Engineer: The target is a DUF3783 domain-containing protein from Sarcina, possibly just one domain of it: MSFVKLDNKNIDNNERSCVIVYNFNDKDRKIIKNYGNIFGVRDQINISWKNGETVISDLIDNKLDENCEVSNKKRAIIFNNVPNVKVNLFIDSLKKSRMNDVLFAIVTETSKNWTVNVLIENLVLERISMKKGKELKH

The starting binder is a nanobody: EVQLQASGGGLVQAGGSLRLSCAASRSIFKSLLMGWYRQAPGKQRELVASINSKGLTIYPDSVKGRFAISRDNAENTVYLQMNSLKPEDTAVYYCNTVDKNGRRFWGQGTQVTVSS

Structure prediction before any mutation:
Amino acid sequence: MSFVKLDNKNIDNNERSCVIVYNFNDKDRKIIKNYGNIFGVRDQINISWKNGETVISDLIDNKLDENCEVSNKKRAIIFNNVPNVKVNLFIDSLKKSRMNDVLFAIVTETSKNWTVNVLIENLVLERISMKKGKELKH
Amino acid sequence: EVQLQASGGGLVQAGGSLRLSCAASRSIFKSLLMGWYRQAPGKQRELVASINSKGLTIYPDSVKGRFAISRDNAENTVYLQMNSLKPEDTAVYYCNTVDKNGRRFWGQGTQVTVSS
């Protein structure tokens, strides 16, 4: 399977492999933690909208801003340096757990310089664009 | 590095309309995001409308169908048309832009007051 080979080649052994868990309640965070244990992604960073002004690279270094004044109710799972096979297992499992309104992203060289709020806002727009692309004419 | 100047706020009766404008000091053509947030006294600042470089828009349910964001790249201006205003829309409205590097810049707020 070419996916398995590509996933293994895309991991940077010198970079933190983690999952950012954004804006979930305690019950759902426990479920996400359990999937992390099952799929071997145990490094999870739990944050809320109050951390929304944290730059992604700082977040990965455990440097949290806690003074965001911009609230939102969106929930997101953000993968940093996680093999695509594990990412897909996470996404499939969360959908089976009736967590259907969750945004998913992978940290990139571009997005690591964004704040959490910018990443979330961009994801919402991208999700709408994908729906319209499936429904739009040529 | 970009400066944003918001205008168009004021006092209006419920059911009325206002149009907010946000003029940018440089081209907004390549901005990742532009938008409007609002903050009522004692409340958190919240998203009201966002528009990306491709013209796609998002709104929270509280304003969807009543508010419309648009952008004019030639005039470097972003607009928020607010219709069917309610007392709950009373807030300071802040425009903002996000450059391609993910840096967010805020304008000064403009007060919108909706009386019953």

Both are numbered sequentially, with no antibody numbering scheme. Where do they meet?

Analyst: Mainly along a target helix. Its Glu121 hydrogen-bonds to the binder's Tyr37 and Ser50 and forms a salt bridge with Arg104, while its Val124, Leu125 and Ile128 offer a hydrophobic patch to CDR2. Binder Arg45 pairs backbone to backbone with Glu69 and Ser71 in a target loop. All structures and binding effects here are computed, and however reasonable they seem, none is measured.

Engineer: What happens with glycine 102 to arginine, in CDR3?

Analyst: It is predicted to weaken binding sharply. Gly102 only grazes the target's Trp114 and Val118, and the variant has no reliable placement. Arginine may be too bulky, or the loop may need glycine's flexibility. The starting design remains the parent sequence.

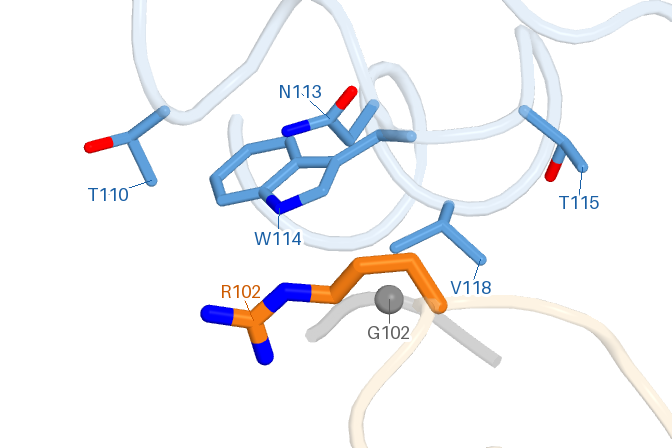
Glycine 102 to arginine near target Trp114 and Val118, with the old side chain gray, the new one orange and target residues blue. The close-ups each come from a single predicted structure, whose polar contacts are dashed; a bond that most other predictions lack is treated as absent in the text.

Engineer: And leucine 33 to glutamine, in CDR1?

Analyst: This swap is predicted to impair binding severely, so it is dropped. Leu33 rests against the target's Glu121, whereas with glutamine the complex is too uncertain to describe. Leucine may help shield that glutamate's polar bonds from water.

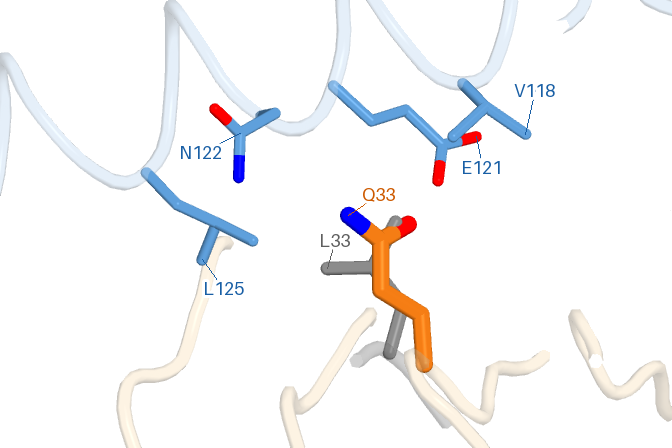
Leucine 33 to glutamine, with target Val118, Glu121, Asn122 and Leu125.

Engineer: What about isoleucine 58 to tyrosine in CDR2, together with lysine 100 to glutamine in CDR3?

Analyst: The pair is predicted to strengthen binding, and both enter the parent sequence. Tyr58 covers the target's Val124, Leu125 and Ile128, as isoleucine does, and position 100 only brushes target Trp114 either way. Binder Trp106 loses contact with target Val70. A broad ring plausibly suits the hydrophobic patch, but neither swap can be credited alone.

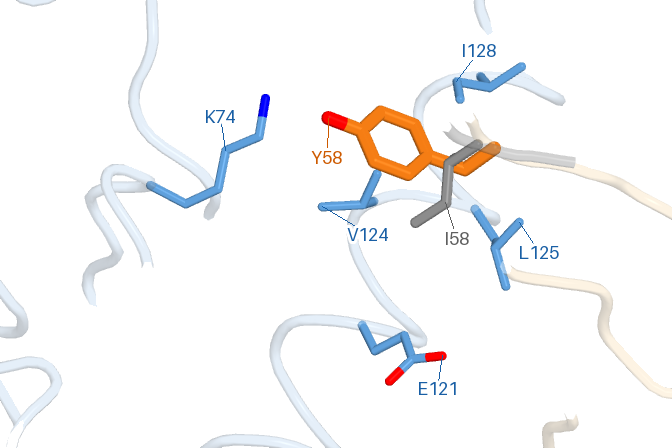
Isoleucine 58 to tyrosine, with target Lys74, Val124, Leu125 and Ile128.

Engineer: How does threonine 57 to isoleucine fare, in CDR2?

Analyst: It is predicted to improve binding and is carried forward. Both side chains make only glancing contact with the target's Leu125 and Ile128, so the contacts don't explain the gain.

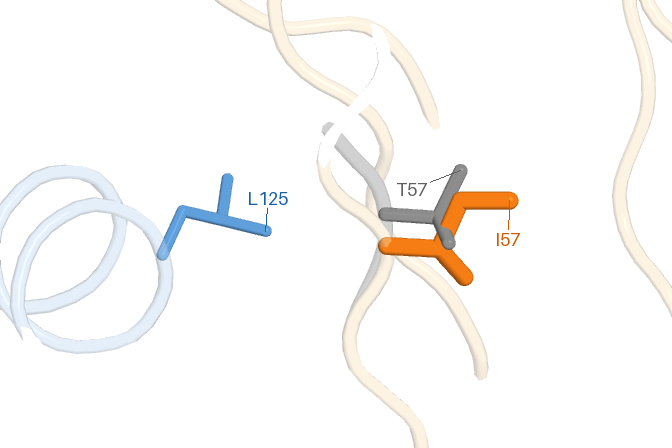
Threonine 57 to isoleucine near target Leu125.

Engineer: What does tyrosine 58 to valine do?

Analyst: Valine is predicted to weaken binding greatly, so tyrosine stays. In the current parent sequence, Tyr58 lies against the target's Lys74, Val124 and Leu125. Valine keeps Val124 and Leu125 and touches Ile128, but misses Lys74, and binder Leu47 comes away from target Glu121. Hydrophobicity alone seems insufficient without reach.

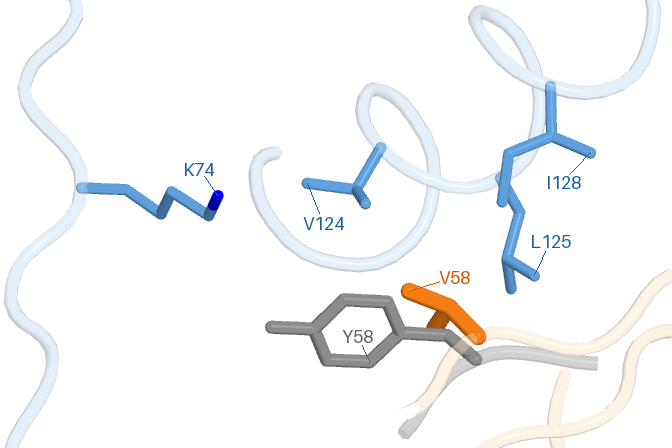
Tyrosine 58 to valine, with target Lys74, Val124, Leu125 and Ile128.

Engineer: And tyrosine 58 to arginine, combined with glycine 102 to serine?

Analyst: Together they are predicted to impair binding heavily, and neither is kept. No dependable complex emerges to compare with Tyr58's packing or Gly102's light touch. Arginine could be repelled by the target's Lys74, or serine could disturb CDR3, but their effects can't be separated.

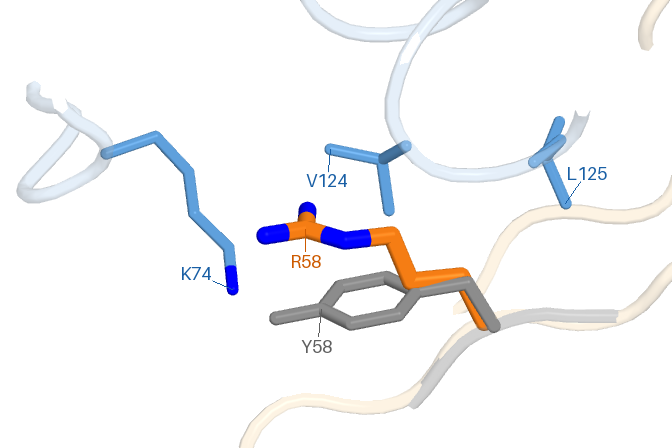
Tyrosine 58 to arginine, with the variant laid onto the parent sequence's pose beside target Lys74, Val124 and Leu125.

Engineer: How about tyrosine 58 to glutamate?

Analyst: That is predicted to weaken binding by a wide margin and is set aside. Glu58 retains only target Val124 and forms no salt bridge with Lys74. Binder Leu33 gains target Val118, but Leu47 and Ser50 lose hold of Glu121, hydrogen bond included. A charge probably sits poorly on this hydrophobic surface.

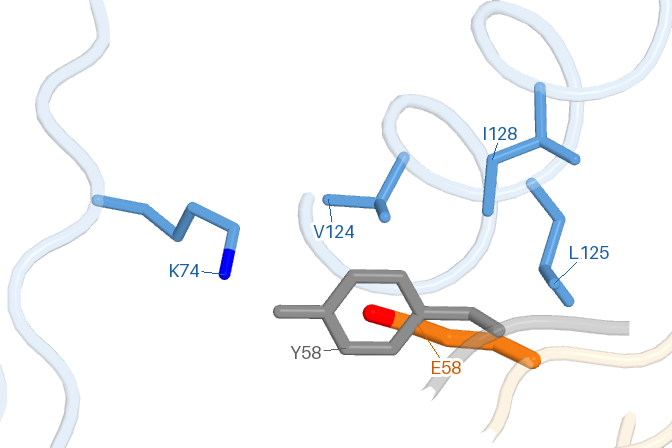
Tyrosine 58 to glutamate, with target Lys74, Val124, Leu125 and Ile128.

Engineer: What comes of leucine 32 to glutamate, in CDR1?

Analyst: The swap is predicted to impair binding strongly, so leucine remains. Leu32 leans on the target's Trp114, while glutamate finds no lasting partner. Binder Leu47 and Ser50 again lose target Glu121, which suggests that this nonpolar contact helps seat the wider interface.

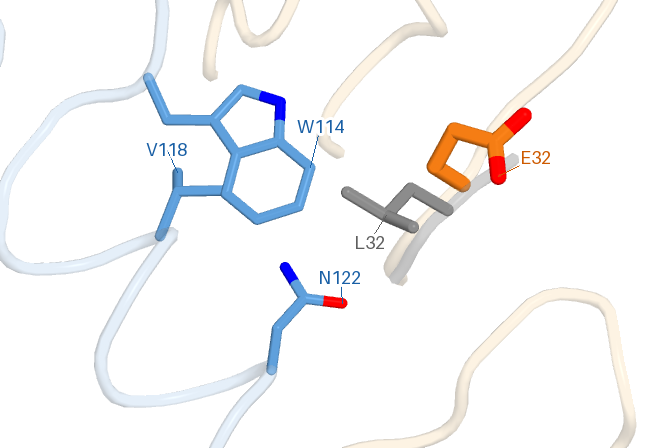
Leucine 32 to glutamate, with target Trp114, Val118 and Asn122.

Engineer: And leucine 56 to valine, in CDR2?

Analyst: This variant is predicted to strengthen binding and becomes the parent sequence. Leu56 by now only skims the target's Leu125 and Ser129, whereas valine settles against Leu125 and Ile128, although binder Tyr58 gives up Leu125. Branching close to the backbone may put valine's methyl groups where the helix can meet them.

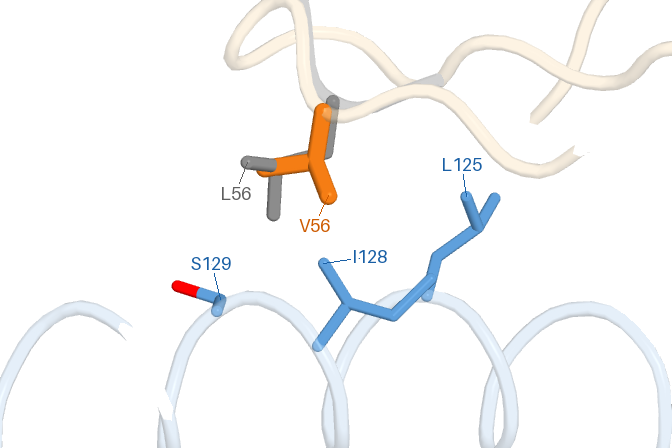
Leucine 56 to valine, with target Leu125, Ile128 and Ser129.

Engineer: What about asparagine 52 to lysine, also in CDR2?

Analyst: Lysine is predicted to weaken binding substantially, and the parent sequence stands. Like asparagine, it contacts the target's Leu125, and it adds a hydrogen bond to Asn122, while binder Val56 gains target Ser129. Those gains don't account for the result, though partly burying a charge may cost more than they return.

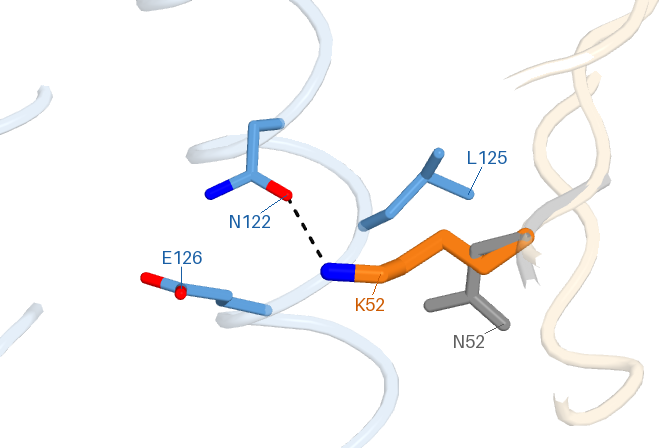
Asparagine 52 to lysine, with target Asn122, Leu125 and Glu126.

Engineer: Where does tyrosine 58 to asparagine lead?

Analyst: It is predicted to impair binding greatly and is discarded. Tyr58 now spans the target's Lys74, Val124 and Ile128, and asparagine falls short of Lys74. Binder Leu33 and Val56 pick up target Val118 and Ser129, but Gln44 leaves target Glu69, Leu47 leaves Glu121, and Ser50's hydrogen bond goes. A short polar side chain seems unable to stand in for the ring.

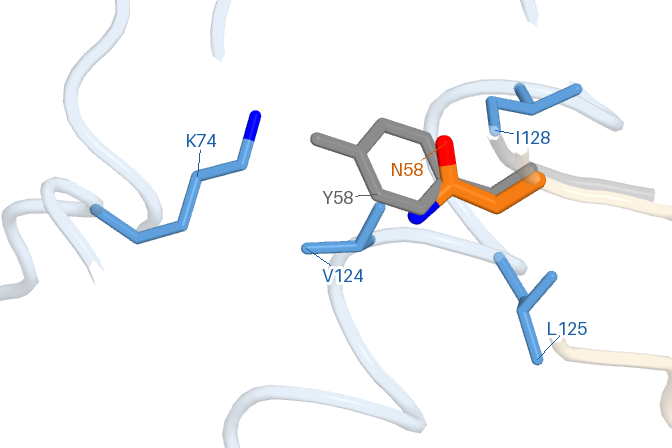
Tyrosine 58 to asparagine, with target Lys74, Val124, Leu125 and Ile128.

Engineer: And valine 56 to isoleucine?

Analyst: Binding is predicted to stay about the same, so valine is retained. Isoleucine keeps the target's Leu125 and Ile128 and also reaches Ser129. Both residues branch near the backbone, consistent with that shape mattering more than the extra carbon.

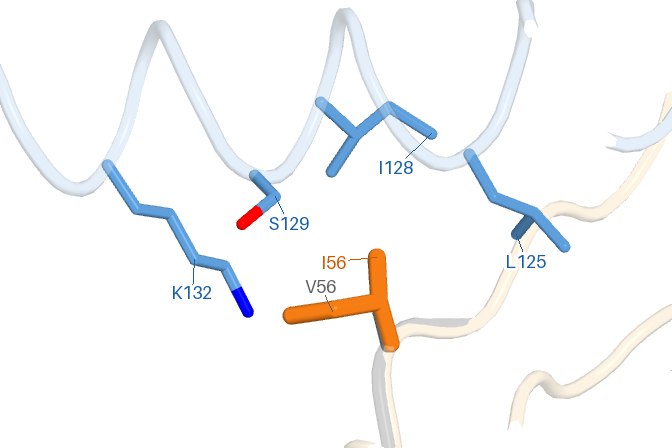
Valine 56 to isoleucine, with target Leu125, Ile128, Ser129 and Lys132.

Engineer: What does tyrosine 58 to tryptophan give?

Analyst: Tryptophan is predicted to weaken binding, though less than valine, glutamate or asparagine, and it isn't adopted. It meets the same target residues, Lys74, Val124 and Ile128, while binder Gln44 loses target Glu69. An aromatic ring appears to suit the spot, but the larger one may shift the binder a little.

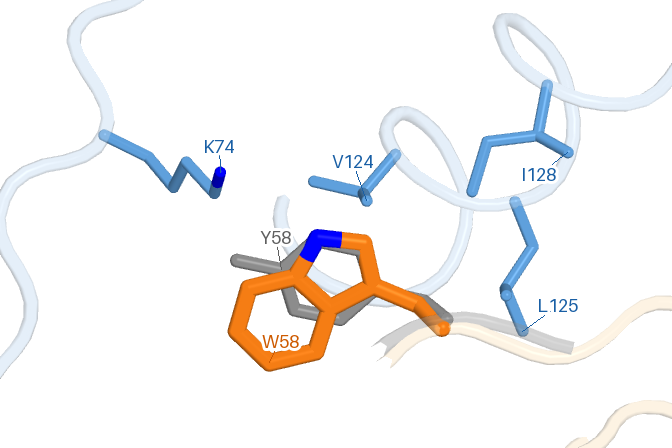
Tyrosine 58 to tryptophan, with target Lys74, Val124, Leu125 and Ile128.

Engineer: How about arginine 104 to tyrosine, in CDR3?

Analyst: This swap is predicted to impair binding severely, so arginine stays. The salt bridge to the target's Glu121 gives way to packing against Asn117 and Val118, and binder Leu47 also loses Glu121. The new packing probably cannot make up for leaving the glutamate without its countercharge.

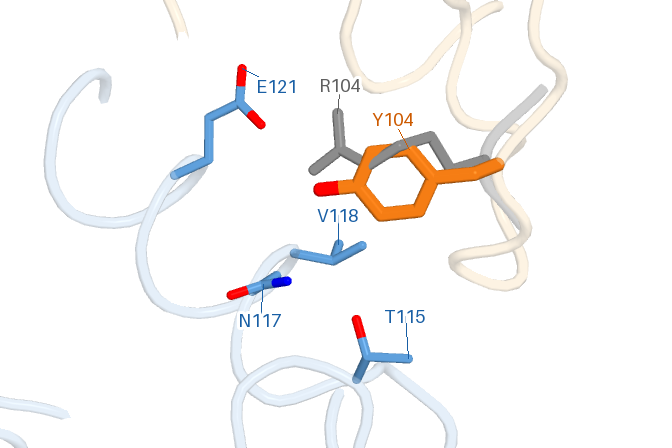
Arginine 104 to tyrosine, with target Thr115, Asn117, Val118 and Glu121.

Engineer: And leucine 32 to tyrosine?

Analyst: It is predicted to weaken binding, less drastically than glutamate there, and is left out. Tyrosine keeps the target's Trp114 and both touches and hydrogen-bonds to Asn122. However, binder Leu47 loses target Glu121 and Tyr58 loses Lys74, so the bulkier ring may gain locally while unsettling the fit elsewhere.

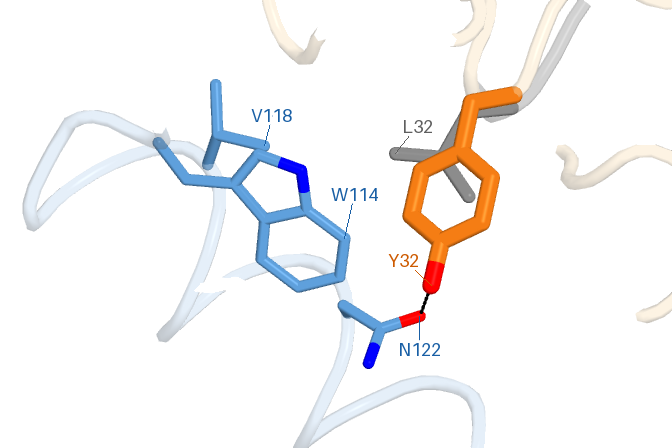
Leucine 32 to tyrosine, with target Trp114, Val118 and Asn122.

Engineer: Which design comes out best overall?

Analyst: The one combining leucine 56 to valine, threonine 57 to isoleucine, isoleucine 58 to tyrosine and lysine 100 to glutamine. It is predicted to bind far more strongly than the starting design, with a confidently modelled interface: EVQLQASGGGLVQAGGSLRLSCAASRSIFKSLLMGWYRQAPGKQRELVASINSKGVIYYPDSVKGRFAISRDNAENTVYLQMNSLKPEDTAVYYCNTVDQNGRRFWGQGTQVTVSS

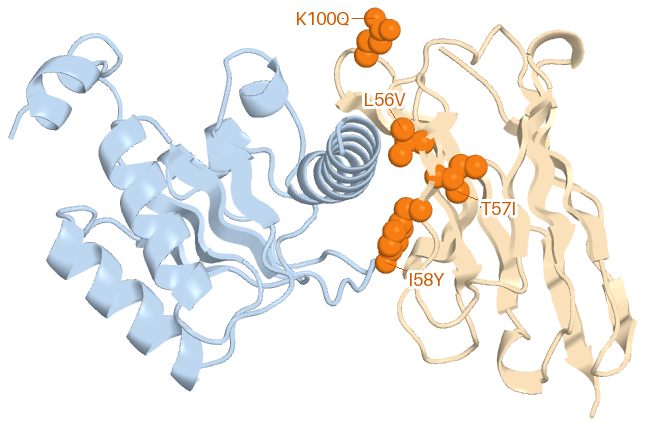
The whole final complex, with the target pale blue, the binder pale orange and side chains that differ from the start as orange spheres.

Engineer: So what does this target want from a binder?

Analyst: The predictions favor surrounding the target's Glu121 with a positive charge from Arg104, hydrogen bonds from Tyr37 and Ser50, and nonpolar cover from Leu33 and Leu47. On the target's hydrophobic patch, they favor valine or isoleucine at binder position 56, compact, neutral Asn52, and tyrosine at 58, reaching across to target Lys74. Isoleucine is preferred to threonine at 57, for unclear reasons. Binder Leu32 suits target Trp114. Val98 on target Val118, and Gln44 and Arg45 along the target loop, persist in the models but are never varied.

The predictions argue against charge at binder positions 32, 52 and 58, glutamine at 33, arginine replacing Gly102, short side chains at 58, and oversized rings at 32 or 58. They also disfavor trading away the bonds and packing around target Glu121 for a new contact elsewhere.